User: The target is a DUF2237 domain-containing protein: MGQGQNVLGQDLEVCCCAPMTGWYRNGFCQTDVQDRGSHTVCAEMTEEFLLFSRDRGNDLMTPRPEFNFPGLKAGDRWCLCASRWQEAFEAGMAPPVVLQSTEKSALRYVSLADLQAHALPV

The starting binder is a nanobody, numbered sequentially rather than by an antibody scheme: EVQLVESGGGLVQPGGSLRLSCAASGFTFEHYSMSWVRQAPGKGLEWVATINHFVKVTDYVDSVKGRFTISRDNAKKSLYLQMNSLRAEDTAVYYCAAIQEDVGYSVYYFDYRGQGTLVTVSS

Backbone model:
């Protein structure tokens, strides 16, 4: 695939193209050294997580056209900042994840076991 | 009112050390990843280091790895940069910056930035 590896050691799969997600806005949760947020966890938004995240200073619901960010609603998939996913997990608010679409460097921030506990079926 | 106030800059010889501090107020400090950025005379801004809001992960630009250490104290609402083995090319105004997590595009976005502190590395 040439898009890198996921947390399972396999080729990284697309996270979502509607909305078009990813650090490069190409649908993949790819990262590089310029991605300070590590937008590597492919997660499916829940209303609970979106409200939790807003309250913790990470507003994902308000559109930001200047950053090509459409605003998210429940059911959307998005490449989340790995530390924000971990914060939500520790608070009991983590959204489900797509393991095949979660980039391997997410494991700097979160454990594979915790991601597996929230994994959506493929 | 949001304030970020940097201190600890000064003149130092090559090979020397400085410790920069940044005092934050007017926002929920522990909700923000914090960065140091610098601007050398006549140059653009260069990202130096970031520490995430959980303090478990730090990242550095390659030119400072092994020499600089970023840290934070959420109780004191303070960010620090320990700079060792300083070189002439480290001369710059250093800024403390608070960032909201990037919403997935390729430019830096800083919610708040301080006024800077000057570090001069010269014989």
């Amino acid at each position: 695939m040439g898009q890198g590896q996921n947390v399972l050691g396999q080729d990284l799969e697309v996270c979502c193209c509607a909305p078009m997600t990813g650090w490069y806005r190409n649908g993949f949760c790819q990262t590089d050294v310029q991605d300070r947020g590590s937008h590597t966890v492919c997660a499916e938004m829940t209303e609970e997580f979106l409200l939790f995240s807003r309250d913790r200073g990470n507003d994902l619901m308000t559109p930001r056209p200047e950053f090509n960010f459409p605003g998210l609603k429940a059911g959307d998939r998005w490449c989340l900042c790995a530390s924000r996913w971990q914060e939500a997990f520790e608070a009991g608010m983590a959204p489900p994840v797509v393991l095949q679409s979660t980039e391997k460097s997410a494991l700097r921030y979160v454990s594979l076991a915790d991601l597996q506990a929230h994994a959506l079926p493929v | 009112e949001v304030q970020l106030v940097e201190s600890g800059g000064g003149l130092v010889q090559p090979g020397g050390s400085l410790r920069l501090s940044c005092a934050a107020s007017g926002f929920t400090f522990e909700h923000y990843s914090m960065s140091w950025v610098r601007q050398a005379p006549g140059k653009g801004l260069e990202w130096v280091a970031t520490i995430n809001h959980f303090v478990k992960v730090t990242d550095y630009v390659d030119s400072v790895k092994g020499r600089f250490t970023i840290s934070r104290d959420n109780a004191k609402k303070s960010l620090y940069l320990q700079m060792n083995s300083l070189r002439a090319e480290d001369t710059a105004v250093y800024y403390c910056a608070a960032i909201q997590e990037d919403v997935g595009y390729s430019v830096y976005y800083f919610d708040y930035r301080g006024q800077g502190t000057l570090v001069t590395v010269s014989s």

Where does it sit?

Reply: All structures and binding effects here are computed, not measured in a laboratory. The binder's CDR2 loop lies against target helices carrying Arg84, Gln86, Glu87, Glu90, Arg108 and Tyr109. CDR3 reaches the target's strand residues His39 and Cys81 and a loop bearing Arg64, Phe67 and Phe69. CDR1 meets target Arg56 and Arg84, and the framework meets target Arg36.

User: Call the best design so far the template. Does Asp102Lys+Tyr108Trp tend to improve or spoil binding?

Reply: It is predicted to spoil it. In CDR3, Asp102 has a backbone hydrogen bond to target His39, while Tyr108 makes no lasting contact. The variant cannot be placed reliably, so its contacts are unknown and neither change can be singled out. Both are dropped.

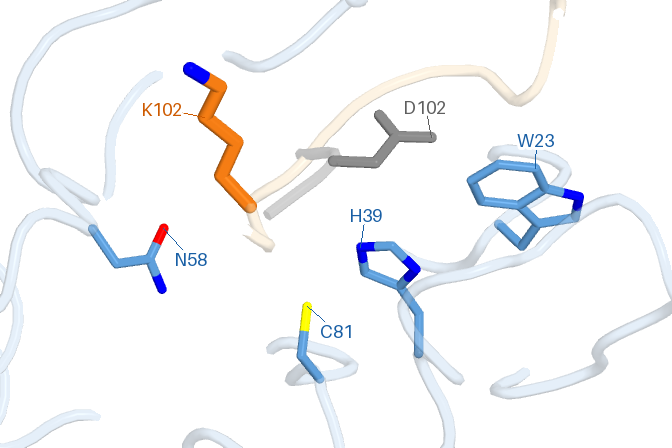
Asp102Lys, with the old side chain gray, the new one orange, and target Trp23, His39, Asn58 and Cys81 blue. Here and below, any dashes link polar atoms that lie close in one sampled model; the discussion ignores those that don't recur across predictions.

User: How does Phe54Asn compare with the template in affinity?

Reply: It falls short in the predictions. The binder's Phe54, in CDR2, rests on target Gln86, Glu87 and Glu90. With asparagine, no dependable binding arrangement emerges. A small polar side chain probably cannot cover this helix face as a ring does, and Phe54 stays.

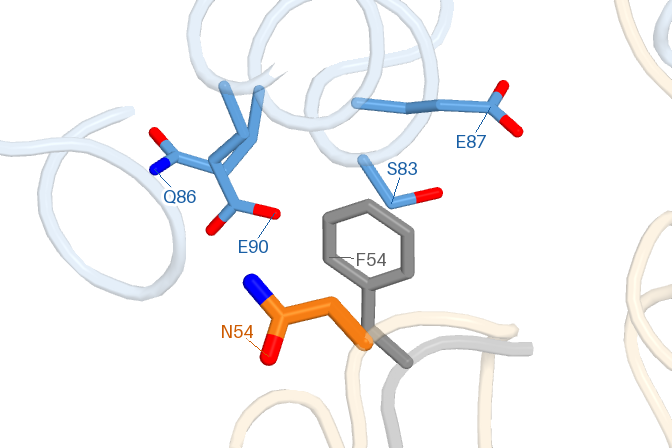
Phe54Asn beside target Ser83, Gln86, Glu87 and Glu90.

User: Is binding preserved, improved or reduced following Val107Pro?

Reply: Improved, as modelled. Val107 in CDR3 has no consistent partner, whereas proline lies against target Trp23 and Gln34, and binder Gly104 gains a backbone hydrogen bond to target His39. Proline restricts the backbone and may hold the loop in a shape that fits. This design becomes the template.

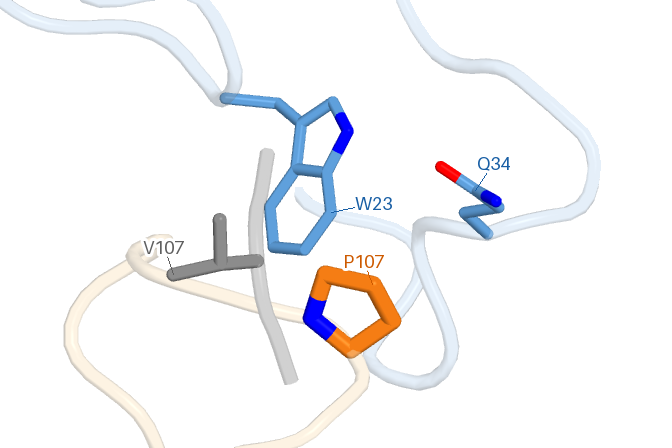
Val107Pro near target Trp23 and Gln34, with the old binder laid onto the new pose.

User: Is His53Ile+Ser106Met expected to enhance or reduce affinity?

Reply: It is expected to reduce it greatly. His53 in CDR2 leans on target Arg84 and hydrogen-bonds to it and to Glu87, while Ser106 in CDR3 only grazes target Trp23. The variant has no trustworthy placement. Isoleucine's side chain cannot form hydrogen bonds, a plausible cause, though methionine may contribute. Neither is kept.

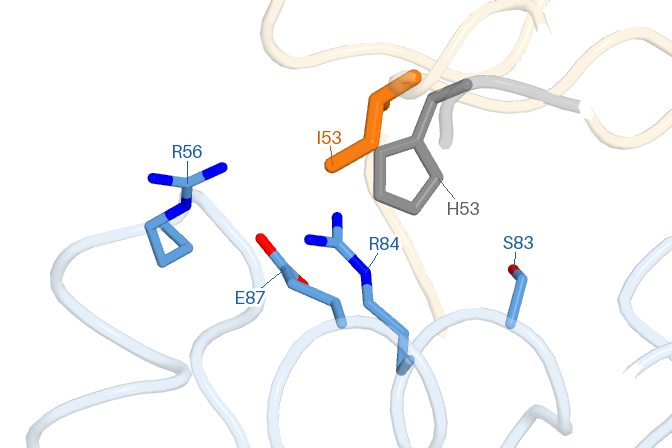
His53Ile among target Arg56, Ser83, Arg84 and Glu87.

User: Does Gln100Tyr tend to help or harm binding?

Reply: It harms predicted binding. Gln100 in CDR3 sits against target Gly57, hydrogen-bonds to that residue's backbone, and has a backbone hydrogen bond with target Arg84. Tyrosine instead bonds to target Arg64 and lies against it and Phe67, while binder Gly104 loses its bond to target His39. The new contacts apparently do not repay the losses, so the template stands.

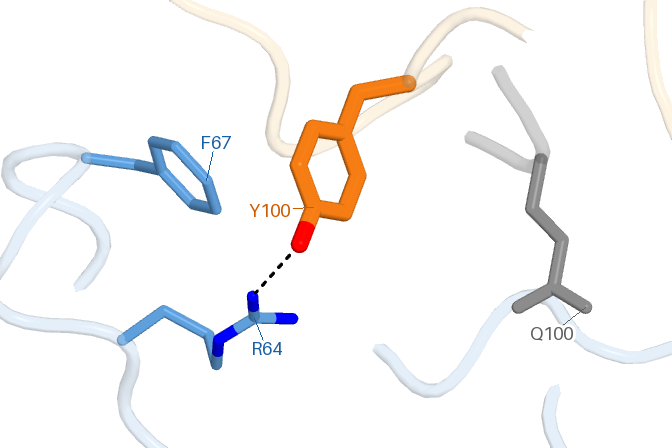
Gln100Tyr near target Arg64 and Phe67, with the old binder superimposed on the new pose.

User: How does Phe54Lys+Asp102Lys measure up to the template?

Reply: Its computed affinity falls far short. The binder gives up the ring covering target Gln86, Glu87 and Glu90 and the aspartate hydrogen-bonded to target His39, and no reliable pose remains. Earlier designs cast suspicion on both positions, but neither lysine is tested alone. Both are discarded.

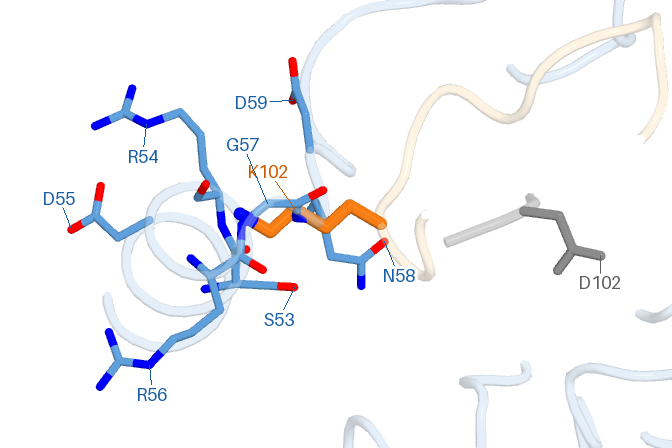
Asp102Lys with target residues Ser53 through Asp59, the variant laid onto the earlier design's pose.

User: After Val103Trp, is binding preserved, improved or reduced?

Reply: Preserved, according to the prediction. Tryptophan keeps this CDR3 valine's backbone hydrogen bond to target Arg25 and its contact with target Phe67 and Phe69. It also reaches target Arg64, and binder Thr50 meets target Arg36. Valine seems to supply enough nonpolar surface for these rings already, and it stays.

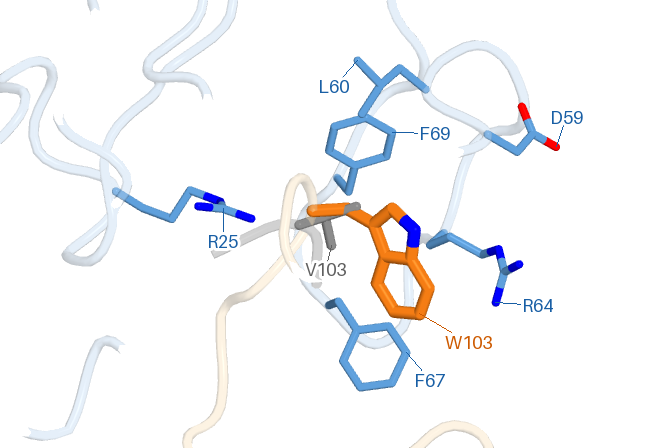
Val103Trp with target Arg25, Arg64, Phe67 and Phe69.

User: Is Phe54Tyr expected to be affinity-enhancing or affinity-reducing?

Reply: It is expected to be neither. Tyrosine covers target Gln86, Glu87 and Glu90 as phenylalanine does, and adds a hydrogen bond to Glu90. Such a bond competes with water and may gain little. Together with Phe54Asn, this suggests that the ring is what matters. The template keeps phenylalanine.

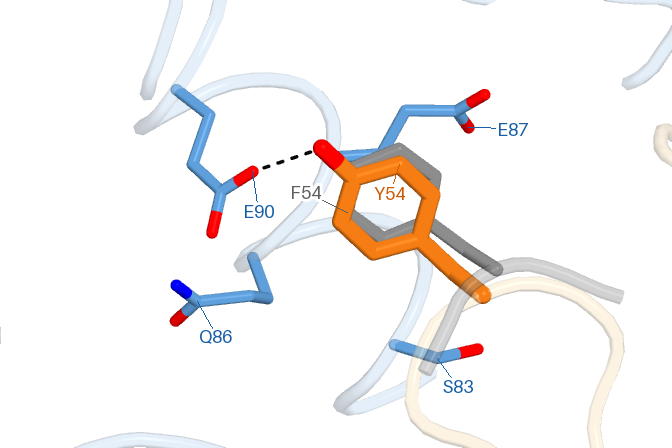
Phe54Tyr alongside target Ser83, Gln86, Glu87 and Glu90.

User: Does Glu101Leu+Gly104Ala improve or spoil binding?

Reply: It seems to do neither in the predictions. Glu101 in CDR3 only brushes target His39, Asn58 and Cys81, and leucine is similarly loose near target Asn58, Asp59 and Arg64. At binder position 104, backbone hydrogen bonds to target Arg25 and His39 give way to contact with target Phe67. Binder Trp47 and Tyr105 pick up target Val33 and Trp23, respectively. Gains and losses may cancel, and the template is unchanged.

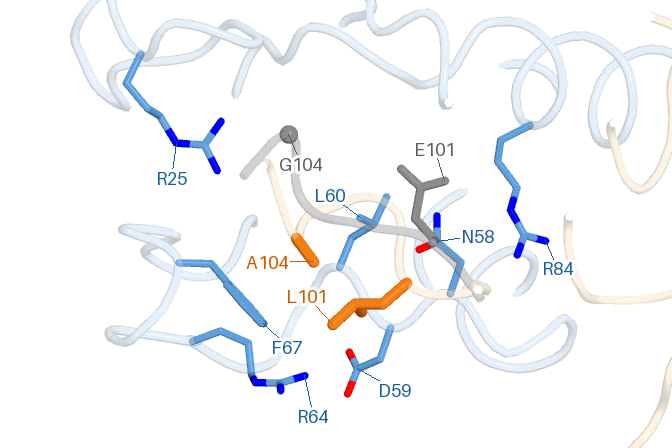
Glu101Leu+Gly104Ala near target Arg25, Asn58, Asp59, Arg64 and Phe67.

User: How does His53Glu compare with the template?

Reply: Its predicted affinity is much lower. The histidine that links target Arg84 and Glu87 is gone, and the variant cannot be positioned with confidence. Glutamate might suit the arginine but would probably repel Glu87. Since the design with neutral isoleucine also suffers, losing histidine's hydrogen bonds may matter beyond charge. Binder His53 stays.

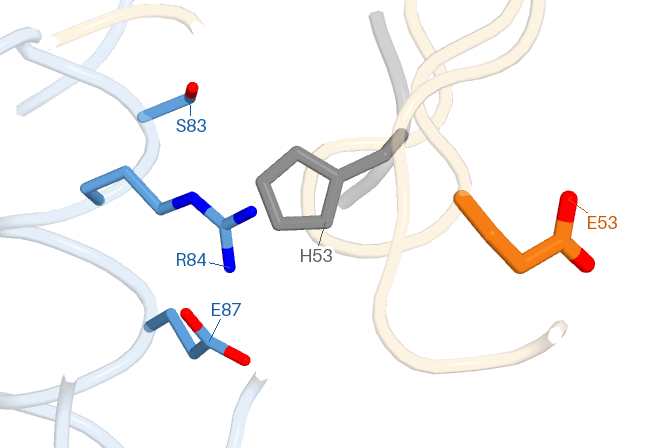
His53Glu beside target Ser83, Arg84 and Glu87.

User: Is binding preserved, improved or reduced with Glu101Lys+Val103Asp?

Reply: Sharply reduced, as computed. Binder Glu101 makes only glancing contacts, but Val103 nestles against target Phe67 and Phe69. No credible pose shows where the replacements go. A carboxylate beside those nonpolar rings is probably costly, although the lysine may share the blame. Neither carries forward.

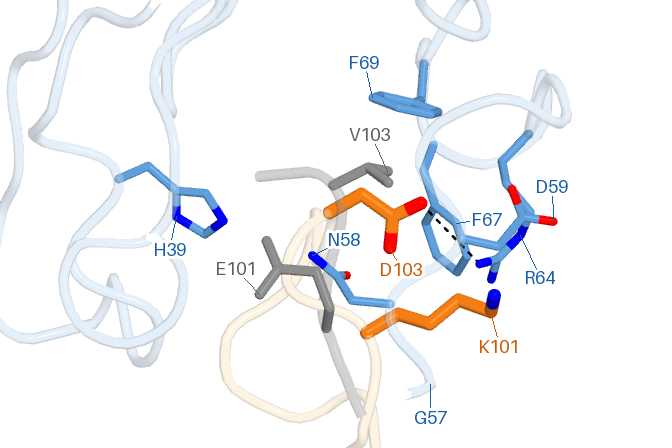
Glu101Lys+Val103Asp with target His39, Asn58, Arg64, Phe67 and Phe69.

User: Should Asp102Glu raise or lower affinity?

Reply: It is expected to raise it. The binder's aspartate engages only target His39. Glutamate keeps the backbone hydrogen bond there, fits against target Asn58, Leu60, Leu80 and Cys81, and hydrogen-bonds to Asn58 and the Cys81 backbone. The charge is the same, so the extra methylene's reach is the likely benefit. Among other shifts, binder Gln100 gains a hydrogen bond to target Arg84, and binder Gly104 loses its bond to His39. This is the new template.

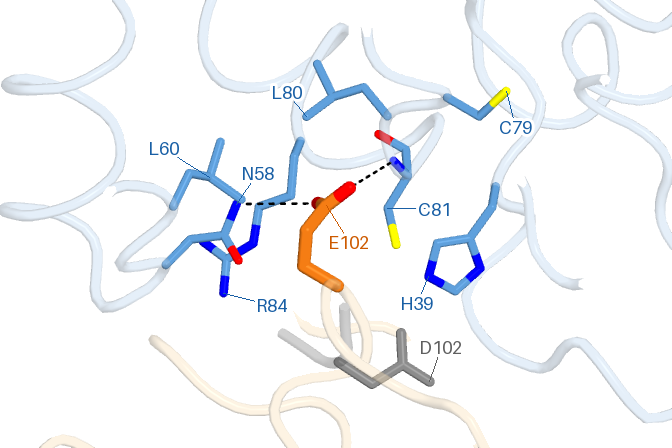
Asp102Glu among target His39, Asn58, Leu60, Leu80 and Cys81.

User: Does Asn52Asp+Tyr105Pro tend to improve or spoil binding?

Reply: It is predicted to improve it. In CDR2, Asn52 hydrogen-bonds to target Ser83, whereas aspartate rests against target Ser83 and Tyr109. In CDR3, proline gives up tyrosine's contacts with target Arg25 and Asn68, keeps Phe67 and adds Trp23. Binder Ser106 and Pro107 gain backbone hydrogen bonds to target Arg36, perhaps because the loop is better organized. Neither change is isolated, and both enter the template.

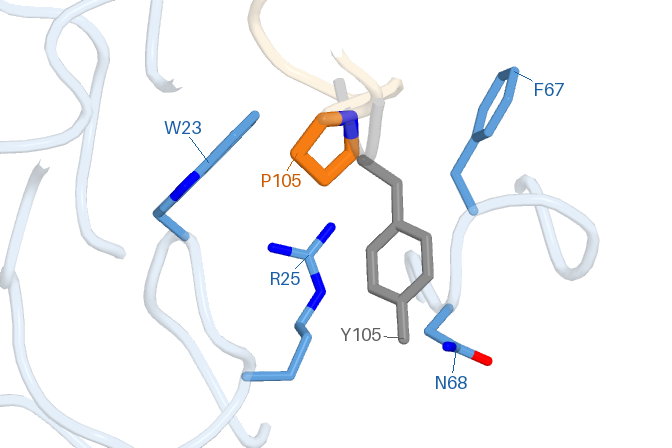
Tyr105Pro near target Trp23, Arg25, Phe67 and Asn68.

User: Where does Ser35Asp stand relative to the template?

Reply: It matches it closely in modelled affinity. Ser35 in CDR1 hardly reaches target Arg36. Aspartate forms a salt bridge with that arginine, but binder Phe110 loses its contact with it. This looks like an even trade, and serine stays.

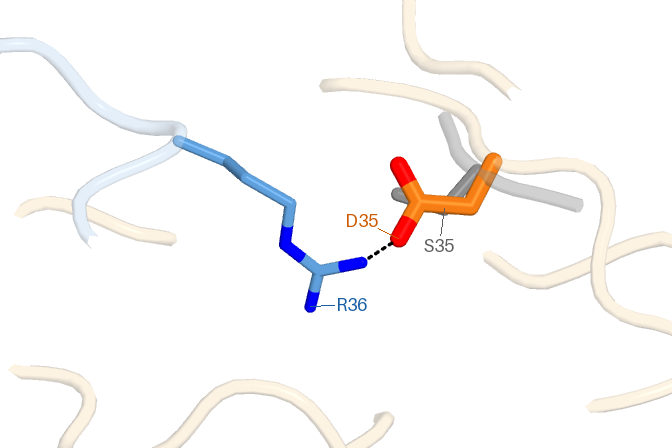
Ser35Asp beside target Arg36.

User: On the present template, is binding preserved, improved or reduced following Gln100Tyr?

Reply: Greatly reduced, by prediction. Glutamine hydrogen-bonds to the target's Gly57 backbone and Arg84. Tyrosine instead lies against target Asn58 and bonds to the Asp59 backbone, while binder Ser106, Pro107 and Phe110 lose contacts with target Arg36. The ring settles differently this time, yet in both designs it seems to disturb other parts of CDR3. Glutamine is retained.

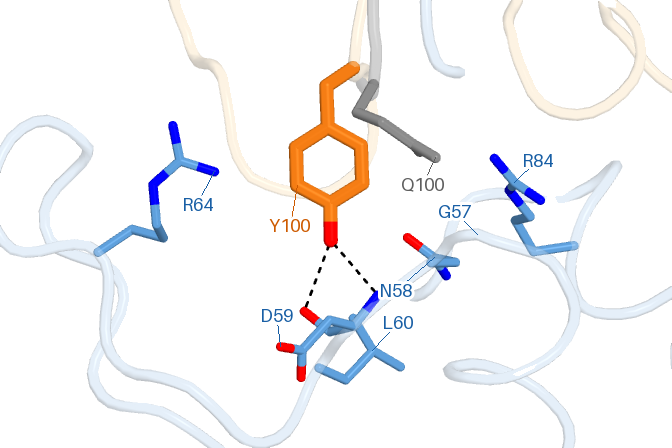
Gln100Tyr with target Gly57, Asn58, Asp59 and Arg84.

User: Is Glu101Ser+Tyr109Val expected to enhance or reduce affinity?

Reply: It is expected to reduce it. Binder Glu101 now sits against target Gly37 and Cys81, with a backbone hydrogen bond to His39, whereas serine merely skims target Cys81 and Arg84. Binder position 109, also in CDR3, touches target Phe67 with either side chain. Binder Glu102 loses packing against target Asn58, and binder Ser106 and Pro107 lose their bonds to target Arg36. Smaller side chains may support the loop less well, but either change could be responsible. Both are dropped.

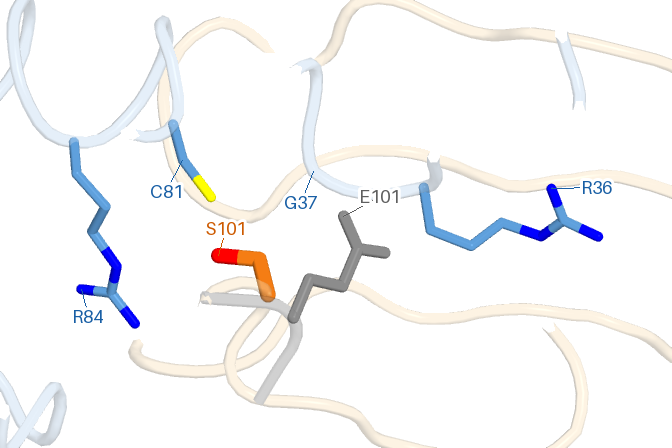
Glu101Ser near target Arg36, Gly37, Cys81 and Arg84.

User: Does Glu101Tyr+Gly104Lys tend to help or harm binding?

Reply: It helps, as modelled. Tyrosine keeps the backbone hydrogen bond to target His39 and the contact with Gly37, exchanging target Cys81 for Arg36. Lysine lies against target Phe67, where glycine has no stable contact. Binder Val55 and Val103 gain backbone hydrogen bonds to target Ser83 and Arg25, respectively, though some contacts go, including binder Ser106's bond to Arg36. Aromatic rings pair well with arginine, and lysine's hydrocarbon stem can cover a ring, so either change may contribute. Both join the template.

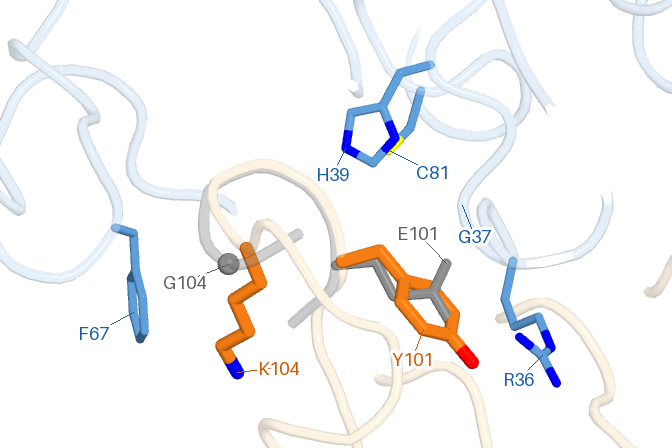
Glu101Tyr+Gly104Lys with target Arg36, Gly37, His39, Phe67 and Cys81.

User: Which design is best overall?

Reply: The one carrying Asn52Asp+Glu101Tyr+Asp102Glu+Gly104Lys+Tyr105Pro+Val107Pro. It is predicted to bind far better than the starting nanobody, and its interface is modelled with confidence.

Its sequence is: EVQLVESGGGLVQPGGSLRLSCAASGFTFEHYSMSWVRQAPGKGLEWVATIDHFVKVTDYVDSVKGRFTISRDNAKKSLYLQMNSLRAEDTAVYYCAAIQYEVKPSPYYFDYRGQGTLVTVSS

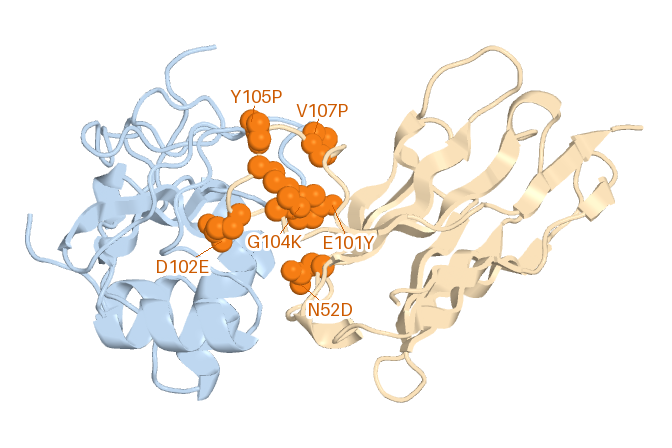
The whole final complex, with the target pale blue, the binder pale orange and the side chains that differ from the start as orange spheres.

User: What does this target want from a binder?

Reply: Against the target's helices, the predictions favor binder His53, hydrogen-bonded to target Arg84 and Glu87, and an aromatic ring at position 54, either phenylalanine or tyrosine. Binder Asp59 forms a salt bridge with target Arg108, though its importance is untested.

In CDR3, they favor glutamine at 100 for target Gly57 and Arg84, glutamate at 102 to reach target Asn58 and Cys81, a nonpolar side chain at 103 for target Phe67 and Phe69, and proline at 107. The binder's Asp52 with Pro105, and Tyr101 with Lys104, are supported only as pairs.

They disfavor glutamate at binder position 53, asparagine at 54 and tyrosine at 100. Paired changes also warn, less specifically, against isoleucine at 53, lysine at 54 or 102, aspartate at 103, and shrinking 101 and 109 together. An added hydrogen bond or salt bridge does not by itself raise predicted affinity, so each new contact has to be weighed against those it displaces.